Client: What chemical problem does this site pose? The target is a PAS domain-containing protein from Planctomycetota, possibly just one domain of it.

Consultant: A binder has to cover aliphatic and aromatic side chains, pair with the exposed backbone of a strand, and accommodate several positively charged arginines around them. All the structures and binding outcomes we discuss are computed, with nothing measured.

Client: The target sequence is: MGLDPNELVGREVVLDTLGPIIYLGTLVAQDDRGFSLENADLHNASEGHATREQYIVESAREGIRVNRRRIFVLRQAVYSISALSDVLTD

Our starting design, a 71-residue minibinder, is: GLEVKVEELPGIVEFIFRDPDDPAFTGDYDFVVVAFEDVDPEAIEGLPPFGFSEATQKKIAKAIKEYFENN

The two are predicted to dock like this:
């Protein structure tokens, strides 16, 4: 069994769930069971005024508006995870 | 002591934990476990702690298991 690189740990990430909910936050750990975020916020793309992309750009520019201090997201709920800064590198 | 609130959102369930006896808790969303609509009981055994005691981790896991057993 090889090691999975934890390249995102310590960075602000975009975590897409299996539904319209998106989490932003600092990834502090990850393992086989899930992802641990701190200083996080969420966006429901099916409600409100901002698209996923607008929400991400605003948060990257102005900082994450912390709404969830500590989150553990079970791996089965995760569609994808990526660095917040990589989304902005057009 | 440790309290739990369940919030069902599109495609996920948030289990929201707070502890009014811990002065570091400043809001309703101080610790959240995010699960898909079903949870494998083995996936929640020994949840990775944010510095929680073993007793607190067991209470968190028990609350989540009880929700899915009753729903």
């Amino acid at each position: 069994m090889g090691l999975d690189p934890n390249e995102l740990v310590g960075r602000e990430v975009v975590l897409d769930t299996l539904g319209p909910i998106i989490y932003l936050g600092t990834l502090v750990a990850q393992d086989d069971r899930g992802f641990s975020l701190e200083n996080a916020d969420l966006h429901n793309a099916s409600e409100g005024h901002a698209t996923r992309e607008q929400y991400i750009v605003e948060s990257a520019r102005e900082g994450i508006r912390v709404n969830r201090r500590r989150i553990f997201v079970l791996r089965q709920a995760v569609y994808s995870i990526s660095a917040l800064s990589d989304v902005l590198t057009d | 002591g440790l309290e739990v609130k369940v919030e069902e959102l599109p495609g996920i369930v948030e289990f929201i934990f707070r502890d009014p006896d811990d002065p570091a808790f400043t809001g309703d969303y101080d610790f959240v476990v995010v699960a898909f609509e079903d949870v494998d009981p083995e996936a929640i055994e020994g949840l990775p702690p944010f510095g929680f005691s073993e007793a607190t981790q067991k209470k968190i896991a028990k609350a989540i298991k009880e929700y899915f057993e009753n729903n």

How do they meet?

Consultant: In the model, the binder's third strand hydrogen-bonds along the backbone of target R70, F72 and L74. Binder L9, P10 and I12 gather around target I21, while binder E7 and E14 form salt bridges with target R68. This design is our first template, the best so far against which each variant is compared.

Client: Say whether L9->Y hurts or helps binding to the target.

Consultant: Neither, by prediction. In the binder's first strand, tyrosine rests on target I21 just as leucine does. Binder E14 gains packing against target Y23, while binder P10 and V39 lose contacts. The larger ring brings no net benefit, so the template keeps leucine.

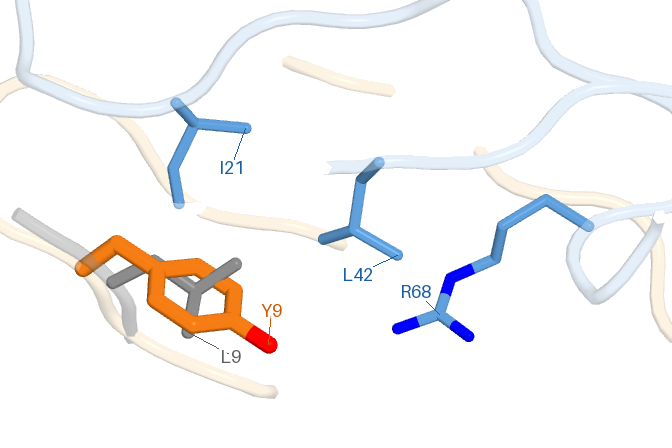
L9->Y near target I21, L42 and R68, with the old side chain in gray, the new one in orange and target residues in blue. Here and below, any dashes link polar atoms that lie close in one sampled model; some don't hold up in repeat predictions, and the text doesn't count them.

Client: Could G11->E weaken the interaction?

Consultant: Unlikely; the modelled binding stays similar. This loop glycine only grazes target G19, and glutamate lies against it more fully. A glycine offers no positive charge to pair with, which may be why the added contact counts for little. The template is unchanged.

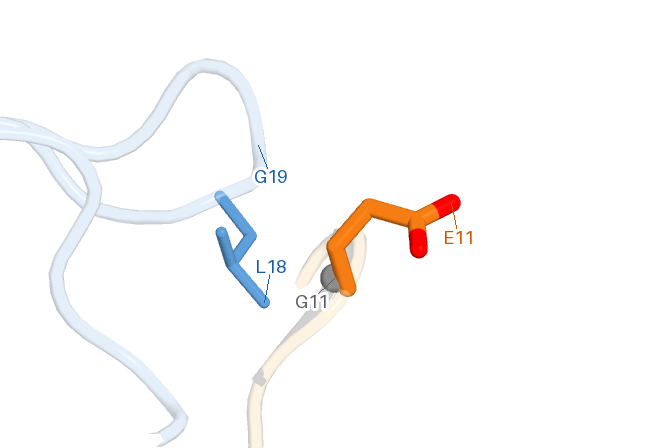
G11->E beside target L18 and G19.

Client: Describe the predicted binding consequence of F36->L.

Consultant: None. From its binder loop, leucine covers the same target residues as phenylalanine: L18, Q76 and A77. An aromatic ring therefore seems optional here. Binder T26 and V39 lose contacts elsewhere without an evident penalty, and F36 stays.

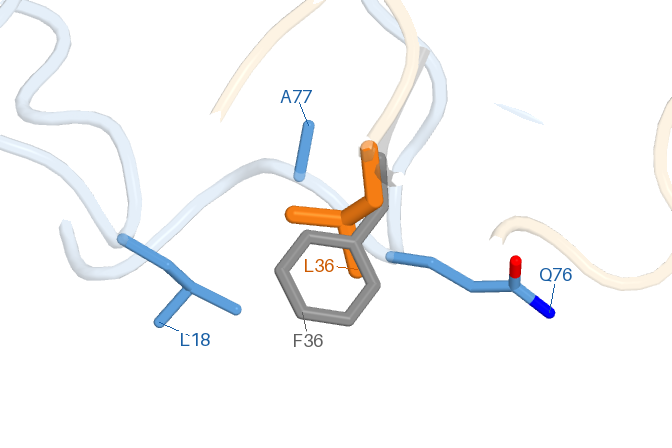
F36->L with target L18, Q76 and A77.

Client: Does A35->P cost us anything in binding?

Consultant: No, it is predicted to gain binding. Alanine, in the binder's third strand, only brushes target L74 and A77, whereas proline sits against Q76 and A77 in the target's helix. Its ring adds nonpolar surface and restricts the backbone, either of which could help.

Contacts also rearrange farther back along the binder. D28 replaces D30 as the salt-bridge partner of target R69, D30 packs against target R70, and F31 takes over from Y29 against target R68. Y29 also loses its backbone bond to R69. The benefit may thus extend beyond the proline's own contacts. This variant becomes the template.

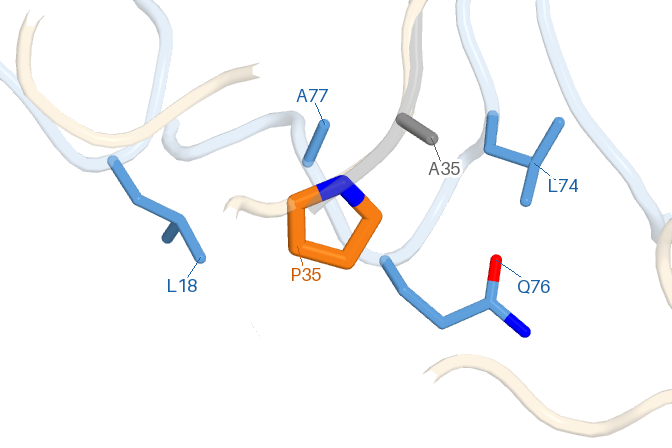
A35->P among target L18, L74, Q76 and A77.

Client: Is A55->E expected to be affinity-enhancing or affinity-reducing?

Consultant: Expected to be neither. This position in the binder's helix makes no lasting contact with the target as either residue. Negative charge placed out of reach of the arginines apparently does little, and we retain alanine.

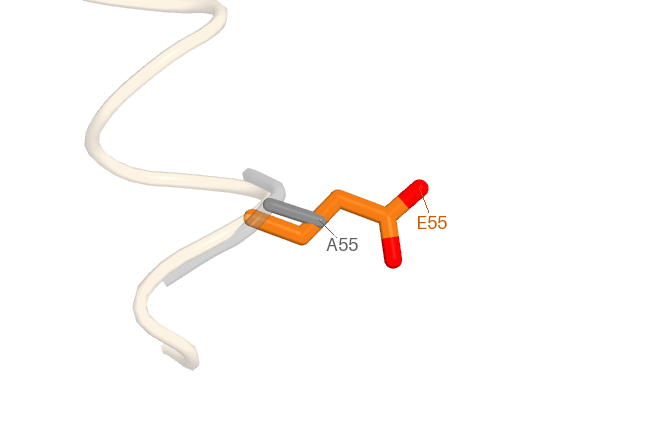
A55->E, with no target residue near enough to show.

Client: Does E37->T hurt or help?

Consultant: Neither, according to the prediction. Although this loop position is only two residues from binder P35, neither glutamate nor threonine engages the target consistently. Removing the charge breaks no salt bridge across the interface. The template stands.

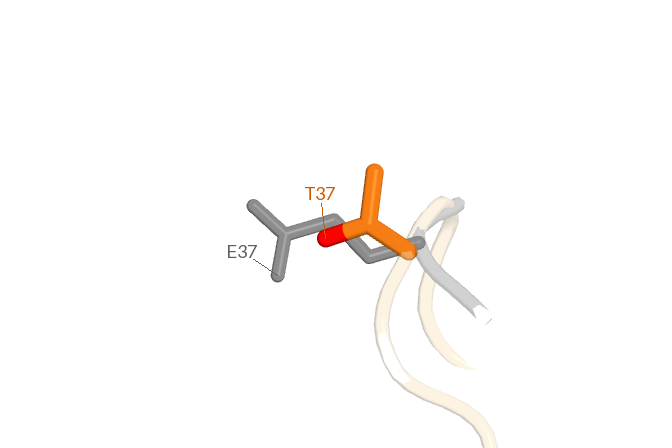
E37->T, with no target residue within drawing range.

Client: Could I44->Q weaken the interaction?

Consultant: Yes, the prediction is that it does. In the current template this loop isoleucine touches target L74 only lightly, and glutamine has no persistent target contact. So small a loss hardly explains the result. Isoleucine may also help hold the binder's loop in shape, but that is an inference. We keep I44.

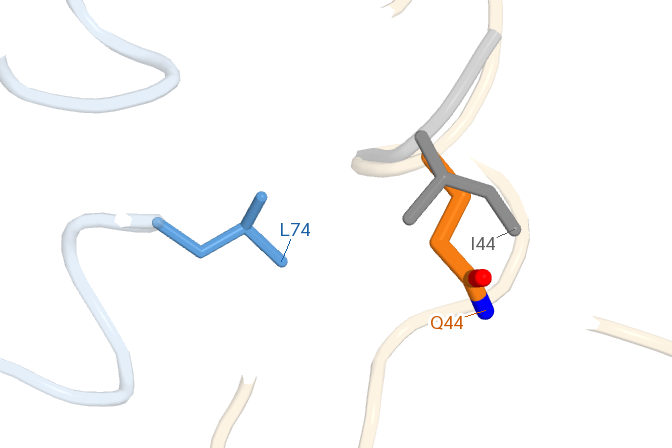
I44->Q next to target L74.

Client: Give me a word for the predicted effect of E14->R.

Consultant: Decline, and a large one. Glutamate in the binder's second strand hydrogen-bonds to target Y23 and forms a salt bridge with target R68. Arginine loses both and brings its own positive charge close to R68.

The binder also shifts on the target: its I12 leaves target Y23 for L18 and G19, its P10 comes off target I21, and its D28 loses the bridge to target R69. Replacing attraction with repulsion plausibly drives this, though the variant cannot separate the repulsion from the lost bonds. E14 stays.

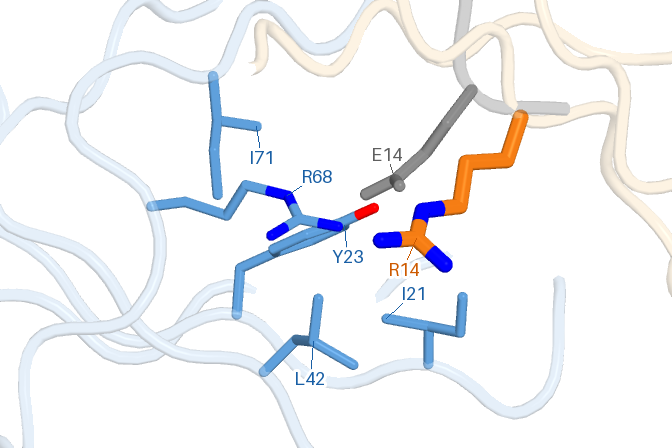
E14->R with target I21, Y23, L42, R68 and I71.

Client: Does E42->Q cost us any binding?

Consultant: No cost; predicted binding holds. This loop glutamate is at the very limit of contact with target R33, and glutamine has no stable partner. An acid that merely lies near an arginine seems to contribute much less than one in a salt bridge. With nothing gained, the edit is set aside.

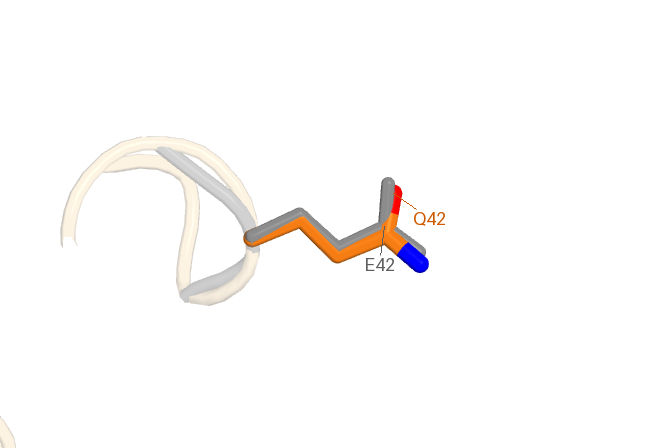
E42->Q, with no target residue close enough to appear.

Client: Would you expect V33->T to enhance affinity or reduce it?

Consultant: I expect it to reduce affinity. In this template, V33 of the binder's third strand makes the backbone bonds to target F72 and L74, and its side chain nestles against target Y23, I71 and V73.

Threonine has nearly the same shape, with a hydroxyl replacing one methyl. It preserves the backbone pairing and adds a hydrogen bond to Y23, but loses the I71 contact. Binder T26 also gains a hydrogen bond to target R70. The new bonds probably fail to repay the lost packing and the cost of taking a hydroxyl out of water into a greasy patch. Valine remains.

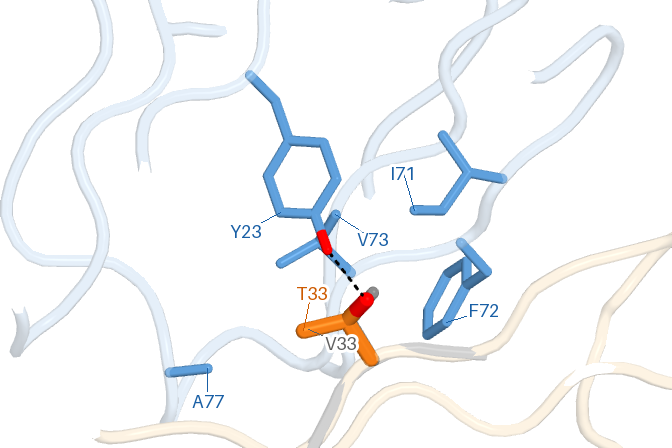
V33->T against target Y23, I71, F72, V73 and A77.

Client: Tell me whether A43->S hurts or helps.

Consultant: Neither, in the model. Alanine and serine both skim target R33, L74 and Q76 from this binder loop. The hydroxyl finds no hydrogen bond with the target, but at such a loose contact it seems to carry no penalty. The template keeps alanine.

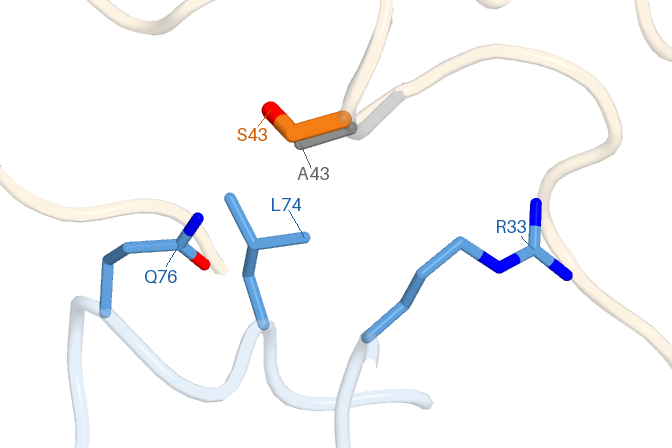
A43->S near target R33, L74 and Q76.

Client: Could I16->A weaken the interaction?

Consultant: Unlikely; it is predicted to strengthen it. Neither residue at this second-strand position is in sustained contact with the target, so the effect appears indirect. New packing shows up elsewhere: binder E14 against target R68, binder A43 against target L74, and binder F50 against target S36. A smaller side chain may let the binder settle more closely, though the contacts do not show how. This variant, carrying P35 and A16, is the new template.

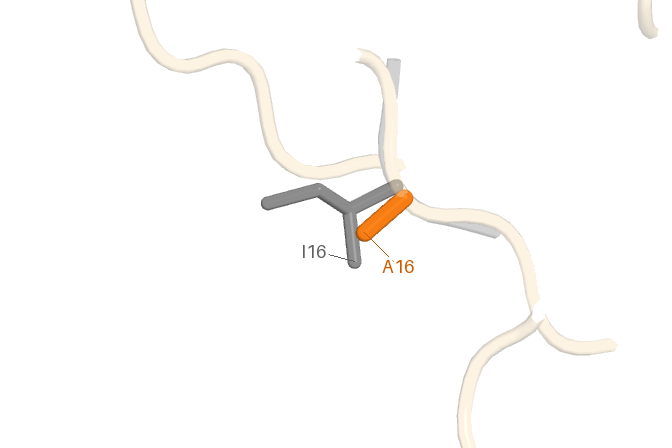
I16->A, with no target residue near enough to draw.

Client: What is the predicted consequence of E69->A?

Consultant: None. This position near the end of the binder's helix has no regular contact with the target before or after the edit. Like A55->E, it suggests that charge away from the interface matters little. We leave the glutamate in place.

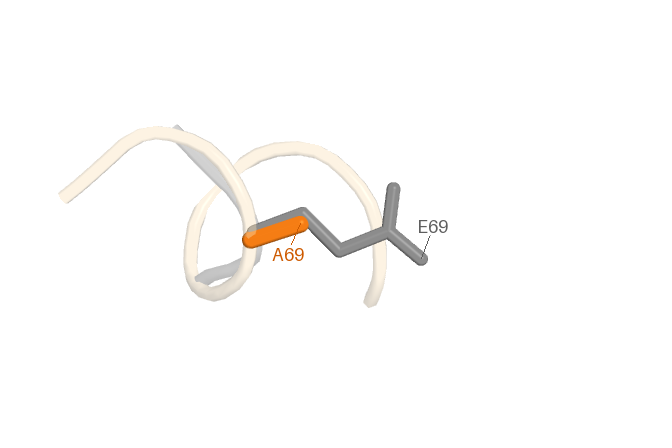
E69->A, with no target residue in range to display.

Client: Do we give up any binding with A43->M?

Consultant: No, computed binding holds. Binder A43 now lies against target L74, and the longer methionine contacts target R33 instead. Binder P35 picks up L74, while binder F50 loses a backbone hydrogen bond to target R70. These changes may roughly cancel. Neither serine nor methionine improves on alanine, so it stays.

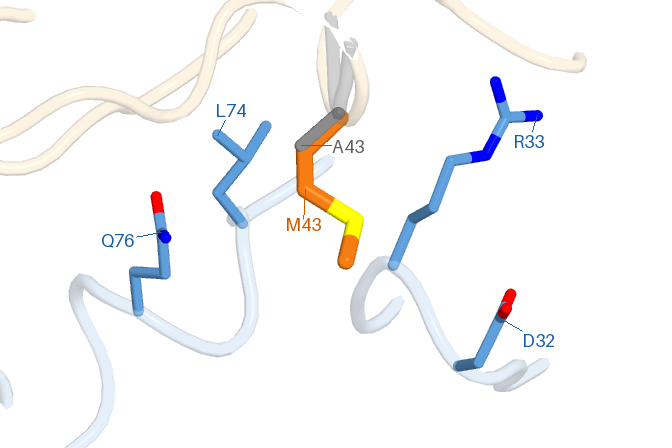
A43->M among target D32, R33, L74 and Q76.

Client: Should L47->F raise or lower the expected affinity?

Consultant: It is expected to lower it. Leucine in this binder loop fits against target R33 and F72. Phenylalanine keeps F72 but exchanges R33 for L74. Binder P35 also gains L74, while binder F50 loses target S36. The broad, rigid ring probably fits this space less well and disturbs the loop, despite its extra hydrophobic surface. The template retains L47.

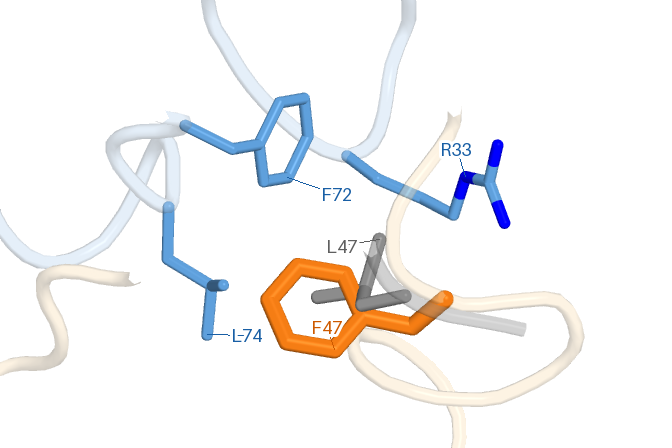
L47->F beside target R33, F72 and L74.

Client: Say whether L9->Q hurts or helps.

Consultant: Neither is predicted. Glutamine still leans on target I21, presumably through the nonpolar part of its side chain. Binder E7 loses its salt bridge to target R68, and binder P10 and I12 each lose a contact, while binder P35 gains target L74. This edge of the interface seems forgiving, and the edit is not adopted.

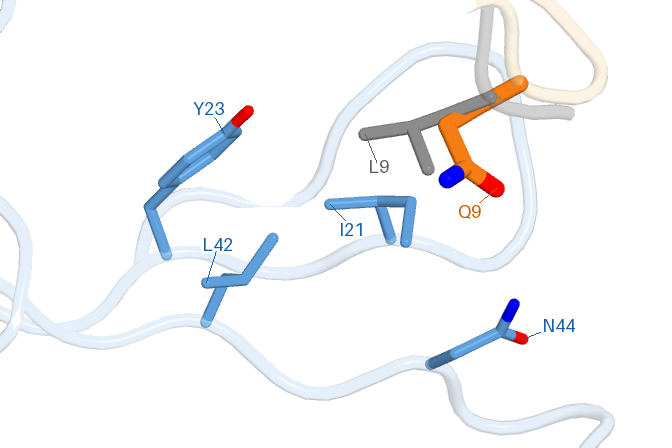
L9->Q with target I21, Y23, L42 and N44.

Client: Could L9->F weaken the interaction?

Consultant: Unlikely; predicted binding is about level. Phenylalanine holds on to target I21 and also reaches target L42, and binder P35 again gains target L74. Against that, binder P10 loses target I21, binder I12 loses target Y23, and binder A24 loses a backbone bond to target R70. All the side chains tried at position 9 reach I21, which may explain their similar results. Leucine stays.

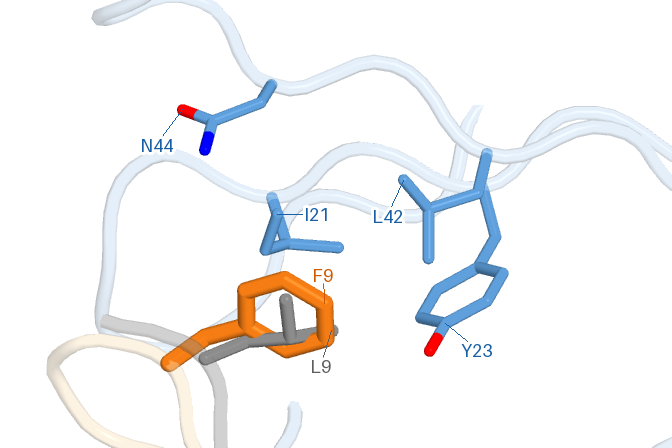
L9->F near target I21, Y23, L42 and N44.

Client: Which design comes out best overall?

Consultant: The template carrying A35->P and I16->A. Its modelled interface is confident, and it is predicted to bind far better than the starting design.

Its sequence is: GLEVKVEELPGIVEFAFRDPDDPAFTGDYDFVVVPFEDVDPEAIEGLPPFGFSEATQKKIAKAIKEYFENN

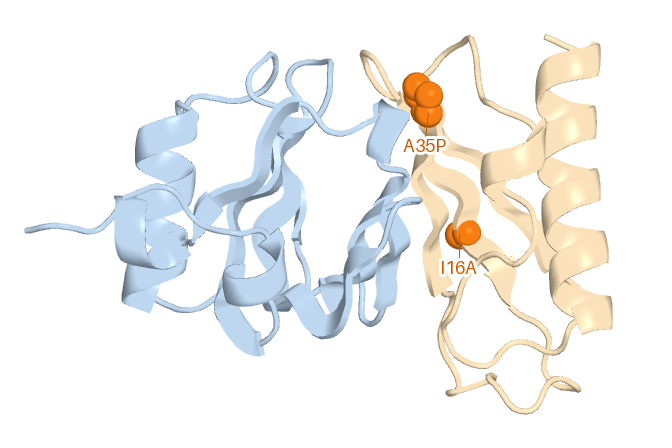
The whole final complex, with the target in pale blue, the binder in pale orange and the side chains that differ from the start as orange spheres.

Client: So what does this target want from a binder?

Consultant: The predictions favor a paired strand with closely fitting nonpolar side chains. In the final model, binder F31 and V33 bond to the backbone of target R70, F72 and L74, and V33 covers target Y23, I71 and V73. Proline suits position 35, against target Q76 and A77, and leucine suits 47, between target R33 and F72. Binder I12 and F50 add broad packing, though no edit tests them.

For the arginines, the predictions favor directly paired acids, with the clearest evidence for binder E14, which engages target R68 and Y23. Binder E7, D28 and D30 also bridge to target R68, R69 and R70 respectively, but are untested. With little or no target contact of their own, alanine at 16 and isoleucine at 44 are also preferred.

They argue against positive charge at binder position 14, polar replacements such as threonine at 33 or glutamine at 44, and a bulky ring at 47. Positions 9, 11, 36, 37, 42, 43, 55 and 69 tolerate the edits tried, with no predicted gain in binding.